The target is a DUF1858 domain-containing protein from Thermococcus onnurineus, possibly a single domain of it: MEVKECDDNLDEIIEDTNVAKLLRAYPQSLEILVKYGFSPLQNPAMRKTLARTVTLRQAKKLLGMSDEKFEKMMEELKKLEKRD

The starting design is an antibody Fv: VH: QVQLQQSGAEVMKPGASVKISCKGTGYNFTYYYTEWVKQRPGHGLERIGEIILYENSINYNEKFRGKATFTADKSSKTAYMQLSSLTSEDSAVYYCARENYDSNAMDYWGQGTSVTVSS VL: DVLMTQTPLSLPVSLGDQASISCRSSQSLLNINGQNLLEWYLQKPGQSPKLLIYKASNRASGVPDRFSGSGSGTDFTLKISRVEAEDLGVYYCFQSLQYPFTFGGGTKLEIK

The site is largely helical and rich in positive charge, including Lys21, Arg24, Arg47, Lys48 and Arg52, with an acidic loop around Glu5 at one edge. Heavy and light chain residues carry the prefixes H: and L:, and target residues carry none. Numbering is sequential along each chain. All structures and binding outcomes here are predictions, with no experiment behind them.

## Step 1: L:Phe101

Q: L:Phe101, in CDR-L3, packs against Lys48 and Thr49. What is the predicted effect on binding of tyrosine in its place?

A: Negative. The variant has no reliable pose, so its contacts are unknown. The added hydroxyl may be hard to accommodate here.

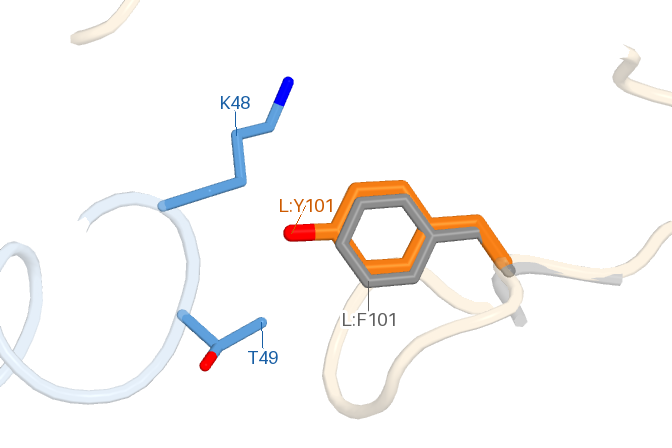
Tyrosine (orange) in place of L:Phe101 (gray), overlaid on the earlier pose, with target Lys48 and Thr49 (blue). Only one of the repeated predictions is pictured each time, with dashes for its possible hydrogen bonds; the description keeps to bonds found in a majority of the models.

## Step 2: H:Ser57

Q: H:Ser57, in CDR-H2, touches Pro44 and hydrogen-bonds to Arg47. Does threonine in its place tighten the modelled grip?

A: Seemingly not; it stays similar. Threonine keeps a hydroxyl and both contacts, which probably explains the tolerance, although H:Glu55 loses its salt bridge to Arg47.

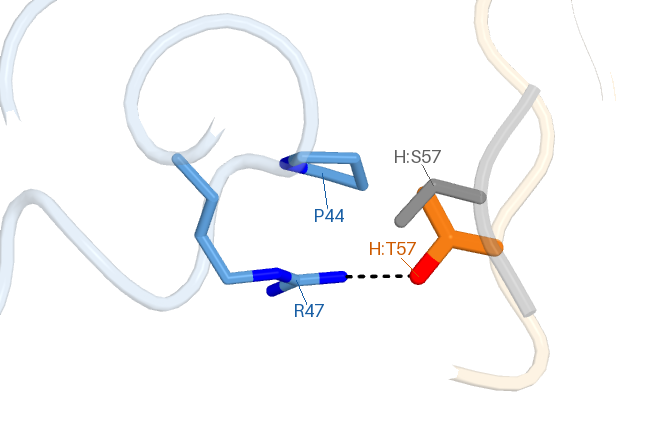
Threonine in place of H:Ser57, with Pro44 and Arg47.

## Step 3: H:Asp102

Q: H:Asp102, in CDR-H3, grazes Lys21. Does glutamate in its place raise, lower or preserve predicted binding?

A: It lowers it, and the variant cannot be placed with confidence. The charge is unchanged, so the extra length may be the problem.

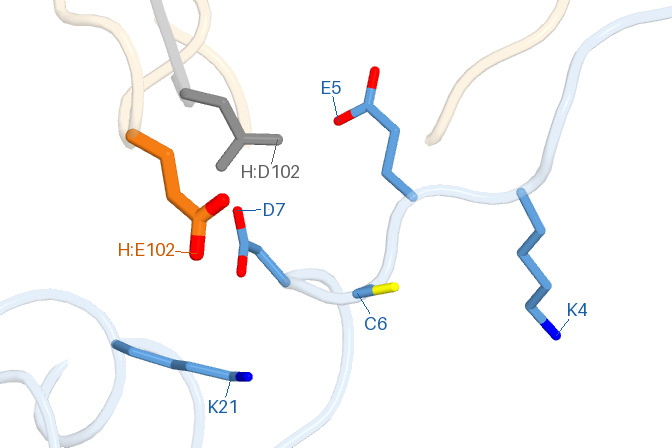
Glutamate in place of H:Asp102, with Lys21 and the stretch from Lys4 to Asp7.

## Step 4: H:Tyr33

Q: H:Tyr33, in CDR-H1, lies against Lys48. Is predicted binding lost with isoleucine in its place?

A: No, it is preserved. Isoleucine also packs against Lys48, suggesting that nonpolar contact is enough. Elsewhere, H:Tyr54 reaches Leu23, H:Glu55 packs against Arg47 and H:Asp102 pairs with Lys21, without net benefit.

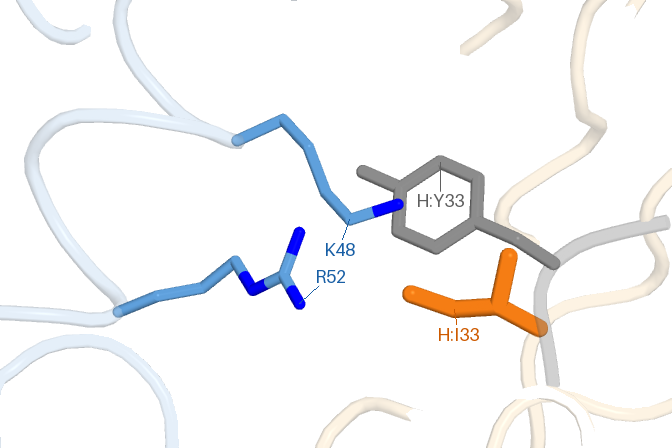
Isoleucine in place of H:Tyr33, with Lys48 and Arg52.

## Step 5: L:Asn33

Q: L:Asn33, in CDR-L1, hydrogen-bonds to Gln58 and the backbone of Thr53. How does histidine in its place affect computed binding?

A: Negatively. No dependable pose emerges. A bulkier ring may be unable to reproduce the small amide's bonding geometry.

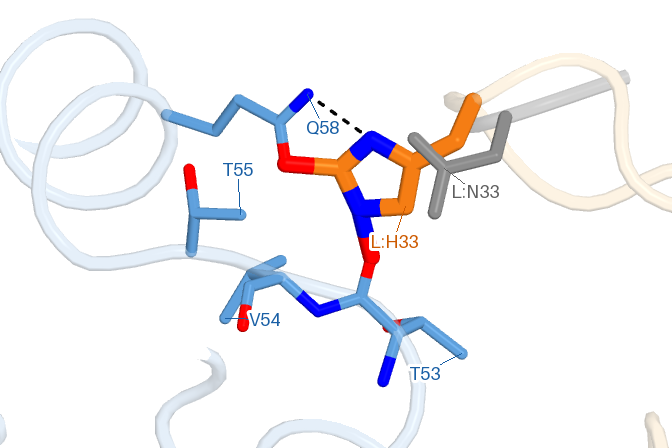
Histidine in place of L:Asn33, with Thr53, Val54, Thr55 and Gln58.

## Step 6: L:Tyr99

Q: L:Tyr99, in CDR-L3, rests on Ala45. With asparagine in its place, is the antibody expected to hold on more tightly?

A: Seemingly not; its grip loosens, and its pose is uncertain. A short, polar side chain is probably a poor partner for alanine's methyl group.

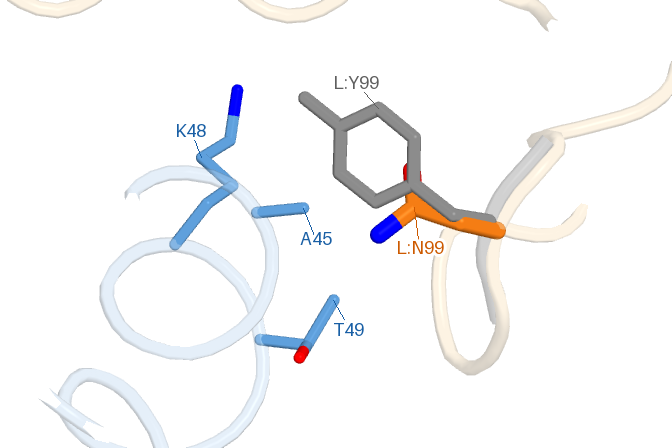
Asparagine in place of L:Tyr99, with Ala45, Lys48 and Thr49.

## Step 7: H:Tyr31

Q: H:Tyr31, in CDR-H1, packs against Asp8, and its backbone hydrogen-bonds to Arg24. Does tryptophan in its place raise, lower or preserve modelled binding?

A: It preserves it. The larger ring lies against Cys6 instead, and the backbone bond remains, apparently an even trade. The starting design is still the running best.

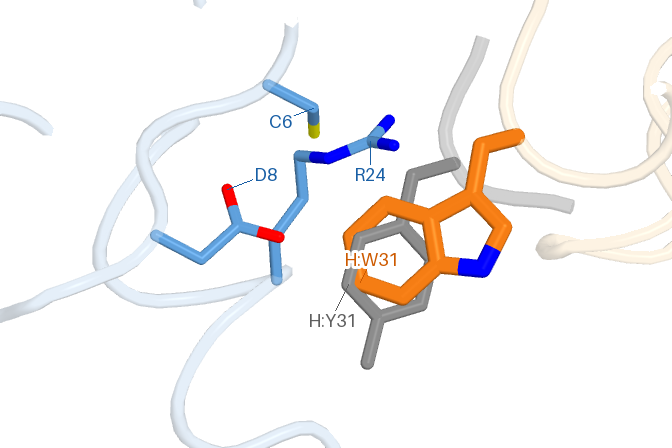
Tryptophan in place of H:Tyr31, with Cys6, Asp8 and Arg24.

## Step 8: L:Tyr99

Q: Is predicted binding lost with methionine in place of L:Tyr99, the residue resting on Ala45?

A: No, it improves, and this becomes the running best. Methionine keeps Ala45 and also reaches Lys48 and Thr49. Its flexible, nonpolar chain likely follows the helix surface better than a rigid ring does.

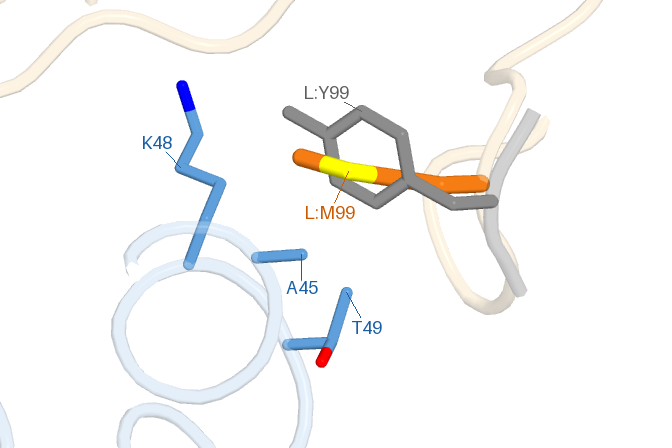
Methionine in place of L:Tyr99, with Ala45, Lys48 and Thr49.

## Step 9: H:Tyr31

Q: In the running best, H:Tyr31 packs against Glu5, Cys6 and Arg24. What is the predicted effect of arginine in its place?

A: Positive, and the mutation joins L:Met99 in the running best. Arginine packs and forms a salt bridge with Asp8, while its backbone hydrogen-bonds to Arg24. Matching the acidic loop's charge plausibly helps, even though H:Tyr101 loses its packing against Lys21.

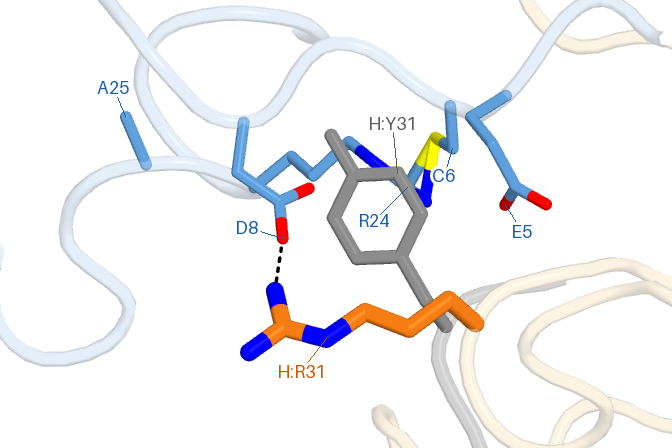
Arginine in place of H:Tyr31, with Glu5, Cys6, Asp8, Arg24 and Ala25.

## Step 10: H:Tyr54

Q: H:Tyr54, in CDR-H2, covers Arg24 and Pro27 and hydrogen-bonds to the Arg24 backbone. Does valine in its place give a tighter computed hold?

A: Seemingly yes, and it is carried forward. Valine keeps both packing contacts, though its position and the H:Arg31 backbone each lose a hydrogen bond to Arg24. H:Tyr33 and H:Ile52 now pack against Arg24, and H:Glu55 against Leu23. The smaller side chain may let its neighbors settle closer.

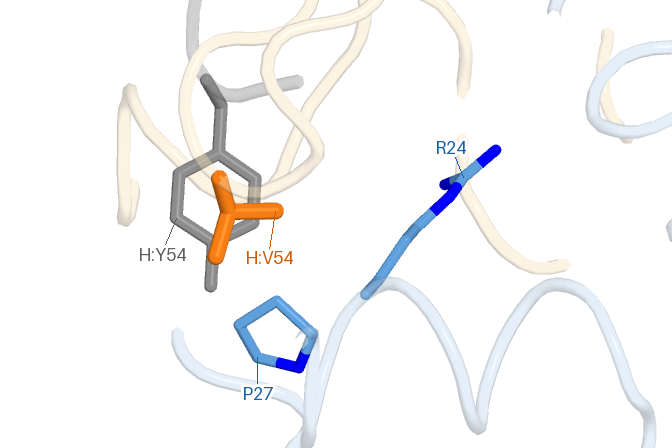
Valine in place of H:Tyr54, with Arg24 and Pro27.

## Step 11: H:Arg31

Q: H:Arg31 now only brushes Asp7, Arg24 and Ala25. Does tyrosine in its place raise, lower or preserve expected binding?

A: It preserves it, and arginine stays in the running best. Tyrosine just grazes Arg24, and H:Glu55 loses its salt bridge to Arg47. With the Asp8 pairing already gone, arginine's earlier advantage seems to depend on its surroundings.

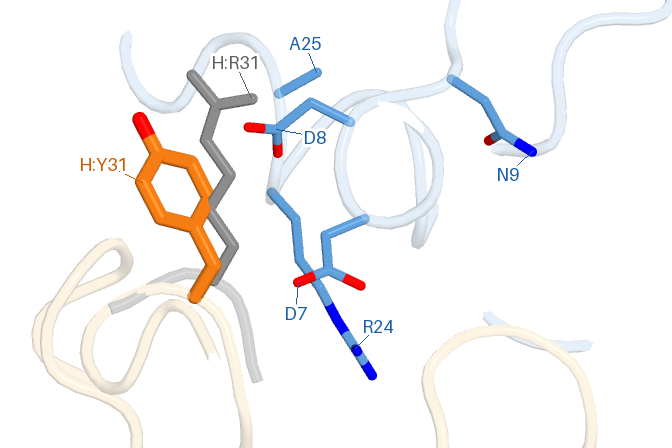
Tyrosine in place of H:Arg31, with Asp7, Asp8, Asn9, Arg24 and Ala25.

## Step 12: H:Tyr101

Q: H:Tyr101, in CDR-H3, packs against Lys21 and Arg24. Is modelled binding lost with serine in its place?

A: No, it stays about the same. Serine retains only the Arg24 contact, so the ring's packing against Lys21 appears dispensable.

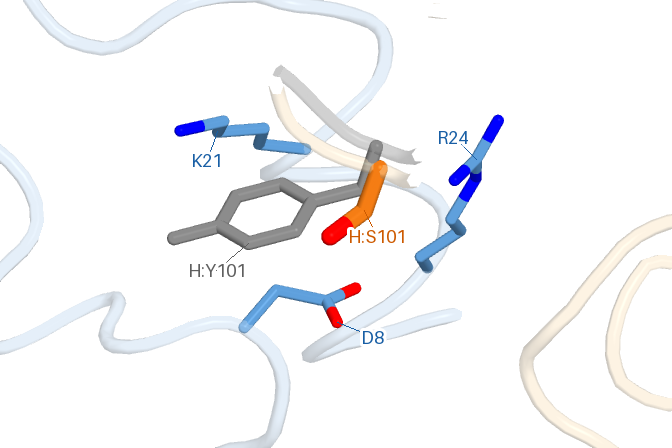
Serine in place of H:Tyr101, with Asp8, Lys21 and Arg24.

## Step 13: L:Met99

Q: L:Met99 currently packs against Ala45 and Lys48. What does glycine in its place do to predicted binding?

A: The effect is strongly negative. Glycine makes only glancing contact with Thr49, and H:Glu55 comes away from Leu23. Removing the side chain probably leaves a gap and may loosen the loop. As with asparagine, the position seems to miss a long nonpolar surface.

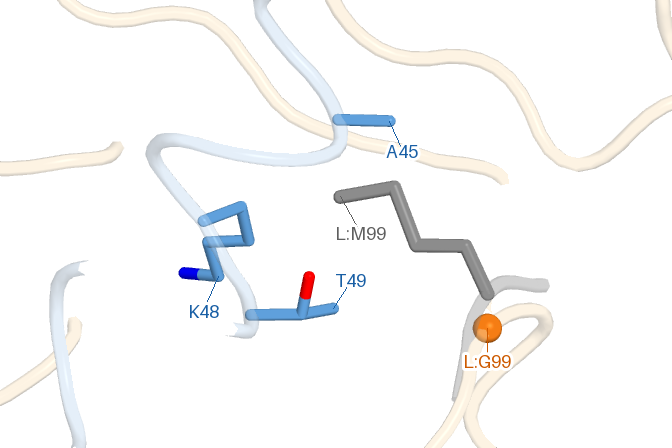
Glycine in place of L:Met99, with Ala45, Lys48 and Thr49.

## Step 14: H:Tyr101

Q: With leucine in place of H:Tyr101, which lies on Lys21 and Arg24, is a firmer grip predicted?

A: Seemingly not; it is much the same. Leucine, like serine, keeps only Arg24, and H:Glu50 loses its salt bridge to Lys48. The position appears tolerant of both size and polarity.

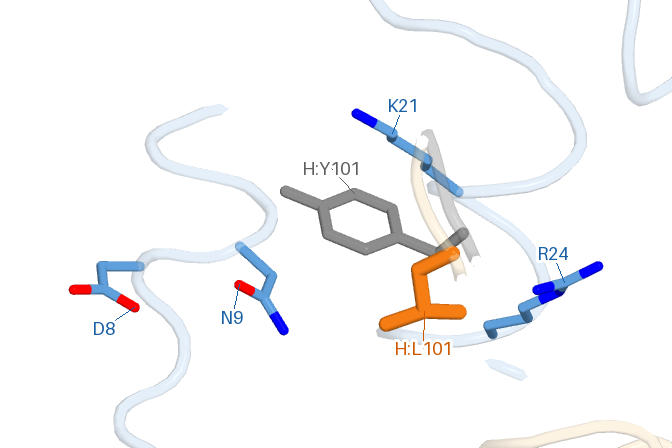
Leucine in place of H:Tyr101, with Asp8, Asn9, Lys21 and Arg24.

## Step 15: H:Arg98

Q: H:Arg98, at the base of CDR-H3, has no consistent target contact. Does phenylalanine in its place raise, lower or preserve computed binding?

A: It lowers it. Phenylalanine reaches Cys6 and H:Tyr32 meets Asp8, but H:Asp102 loses its salt bridge to Lys21 and H:Glu55 leaves Leu23. Arginine here often supports the loop's shape, so the cost may be indirect.

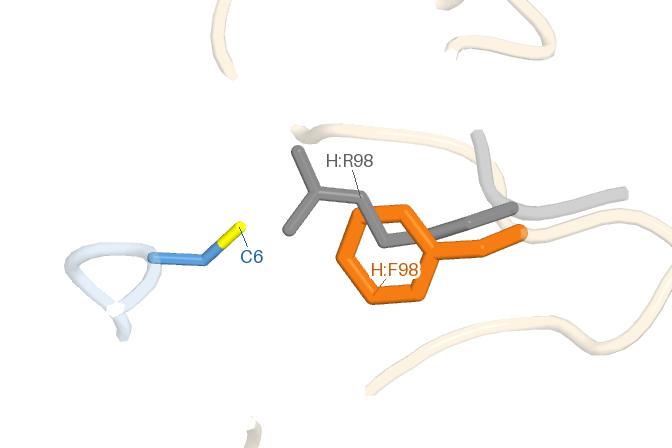
Phenylalanine in place of H:Arg98, with Cys6.

## The resulting design

The overall best comes from step 10 and carries L:Met99, H:Arg31 and H:Val54. Its predicted binding is far better than the starting design's, with moderate confidence in the modelled interface.

Its sequence is: VH: QVQLQQSGAEVMKPGASVKISCKGTGYNFTRYYTEWVKQRPGHGLERIGEIILVENSINYNEKFRGKATFTADKSSKTAYMQLSSLTSEDSAVYYCARENYDSNAMDYWGQGTSVTVSS VL: DVLMTQTPLSLPVSLGDQASISCRSSQSLLNINGQNLLEWYLQKPGQSPKLLIYKASNRASGVPDRFSGSGSGTDFTLKISRVEAEDLGVYYCFQSLQMPFTFGGGTKLEIK

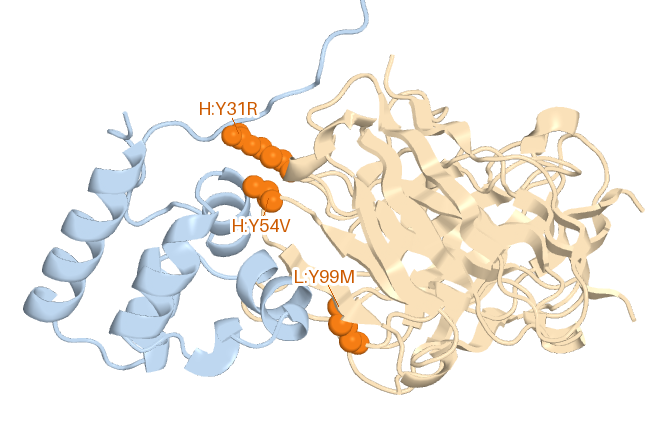
The final complex, with the target pale blue, the binder pale orange and the mutated side chains as orange spheres.

## What the target asks of a binder

The modelled interface meets the target's positive charges with acidic side chains. H:Glu35, H:Glu50 and H:Glu99 pair with Lys48, despite the like charge of nearby H:Arg47. H:Glu99 also reaches Arg24 and Arg52, H:Glu55 pairs with Arg47, and H:Asp102 with Lys21. Only the last of these acidic positions is varied here.

The predictions favor a long, flexible, nonpolar side chain at L:99 against Ala45 and Lys48, with phenylalanine beside it at L:101. They favor compact valine at H:54 over Arg24 and Pro27, and asparagine at L:33 for hydrogen bonds to Thr53 and Gln58. Arginine at H:31 helps in one setting only, while H:33, H:57 and H:101 tolerate the replacements tried.

They count most heavily against glycine at L:99. They also disfavor asparagine there, tyrosine at L:101, histidine at L:33, glutamate at H:102 and phenylalanine in place of H:Arg98.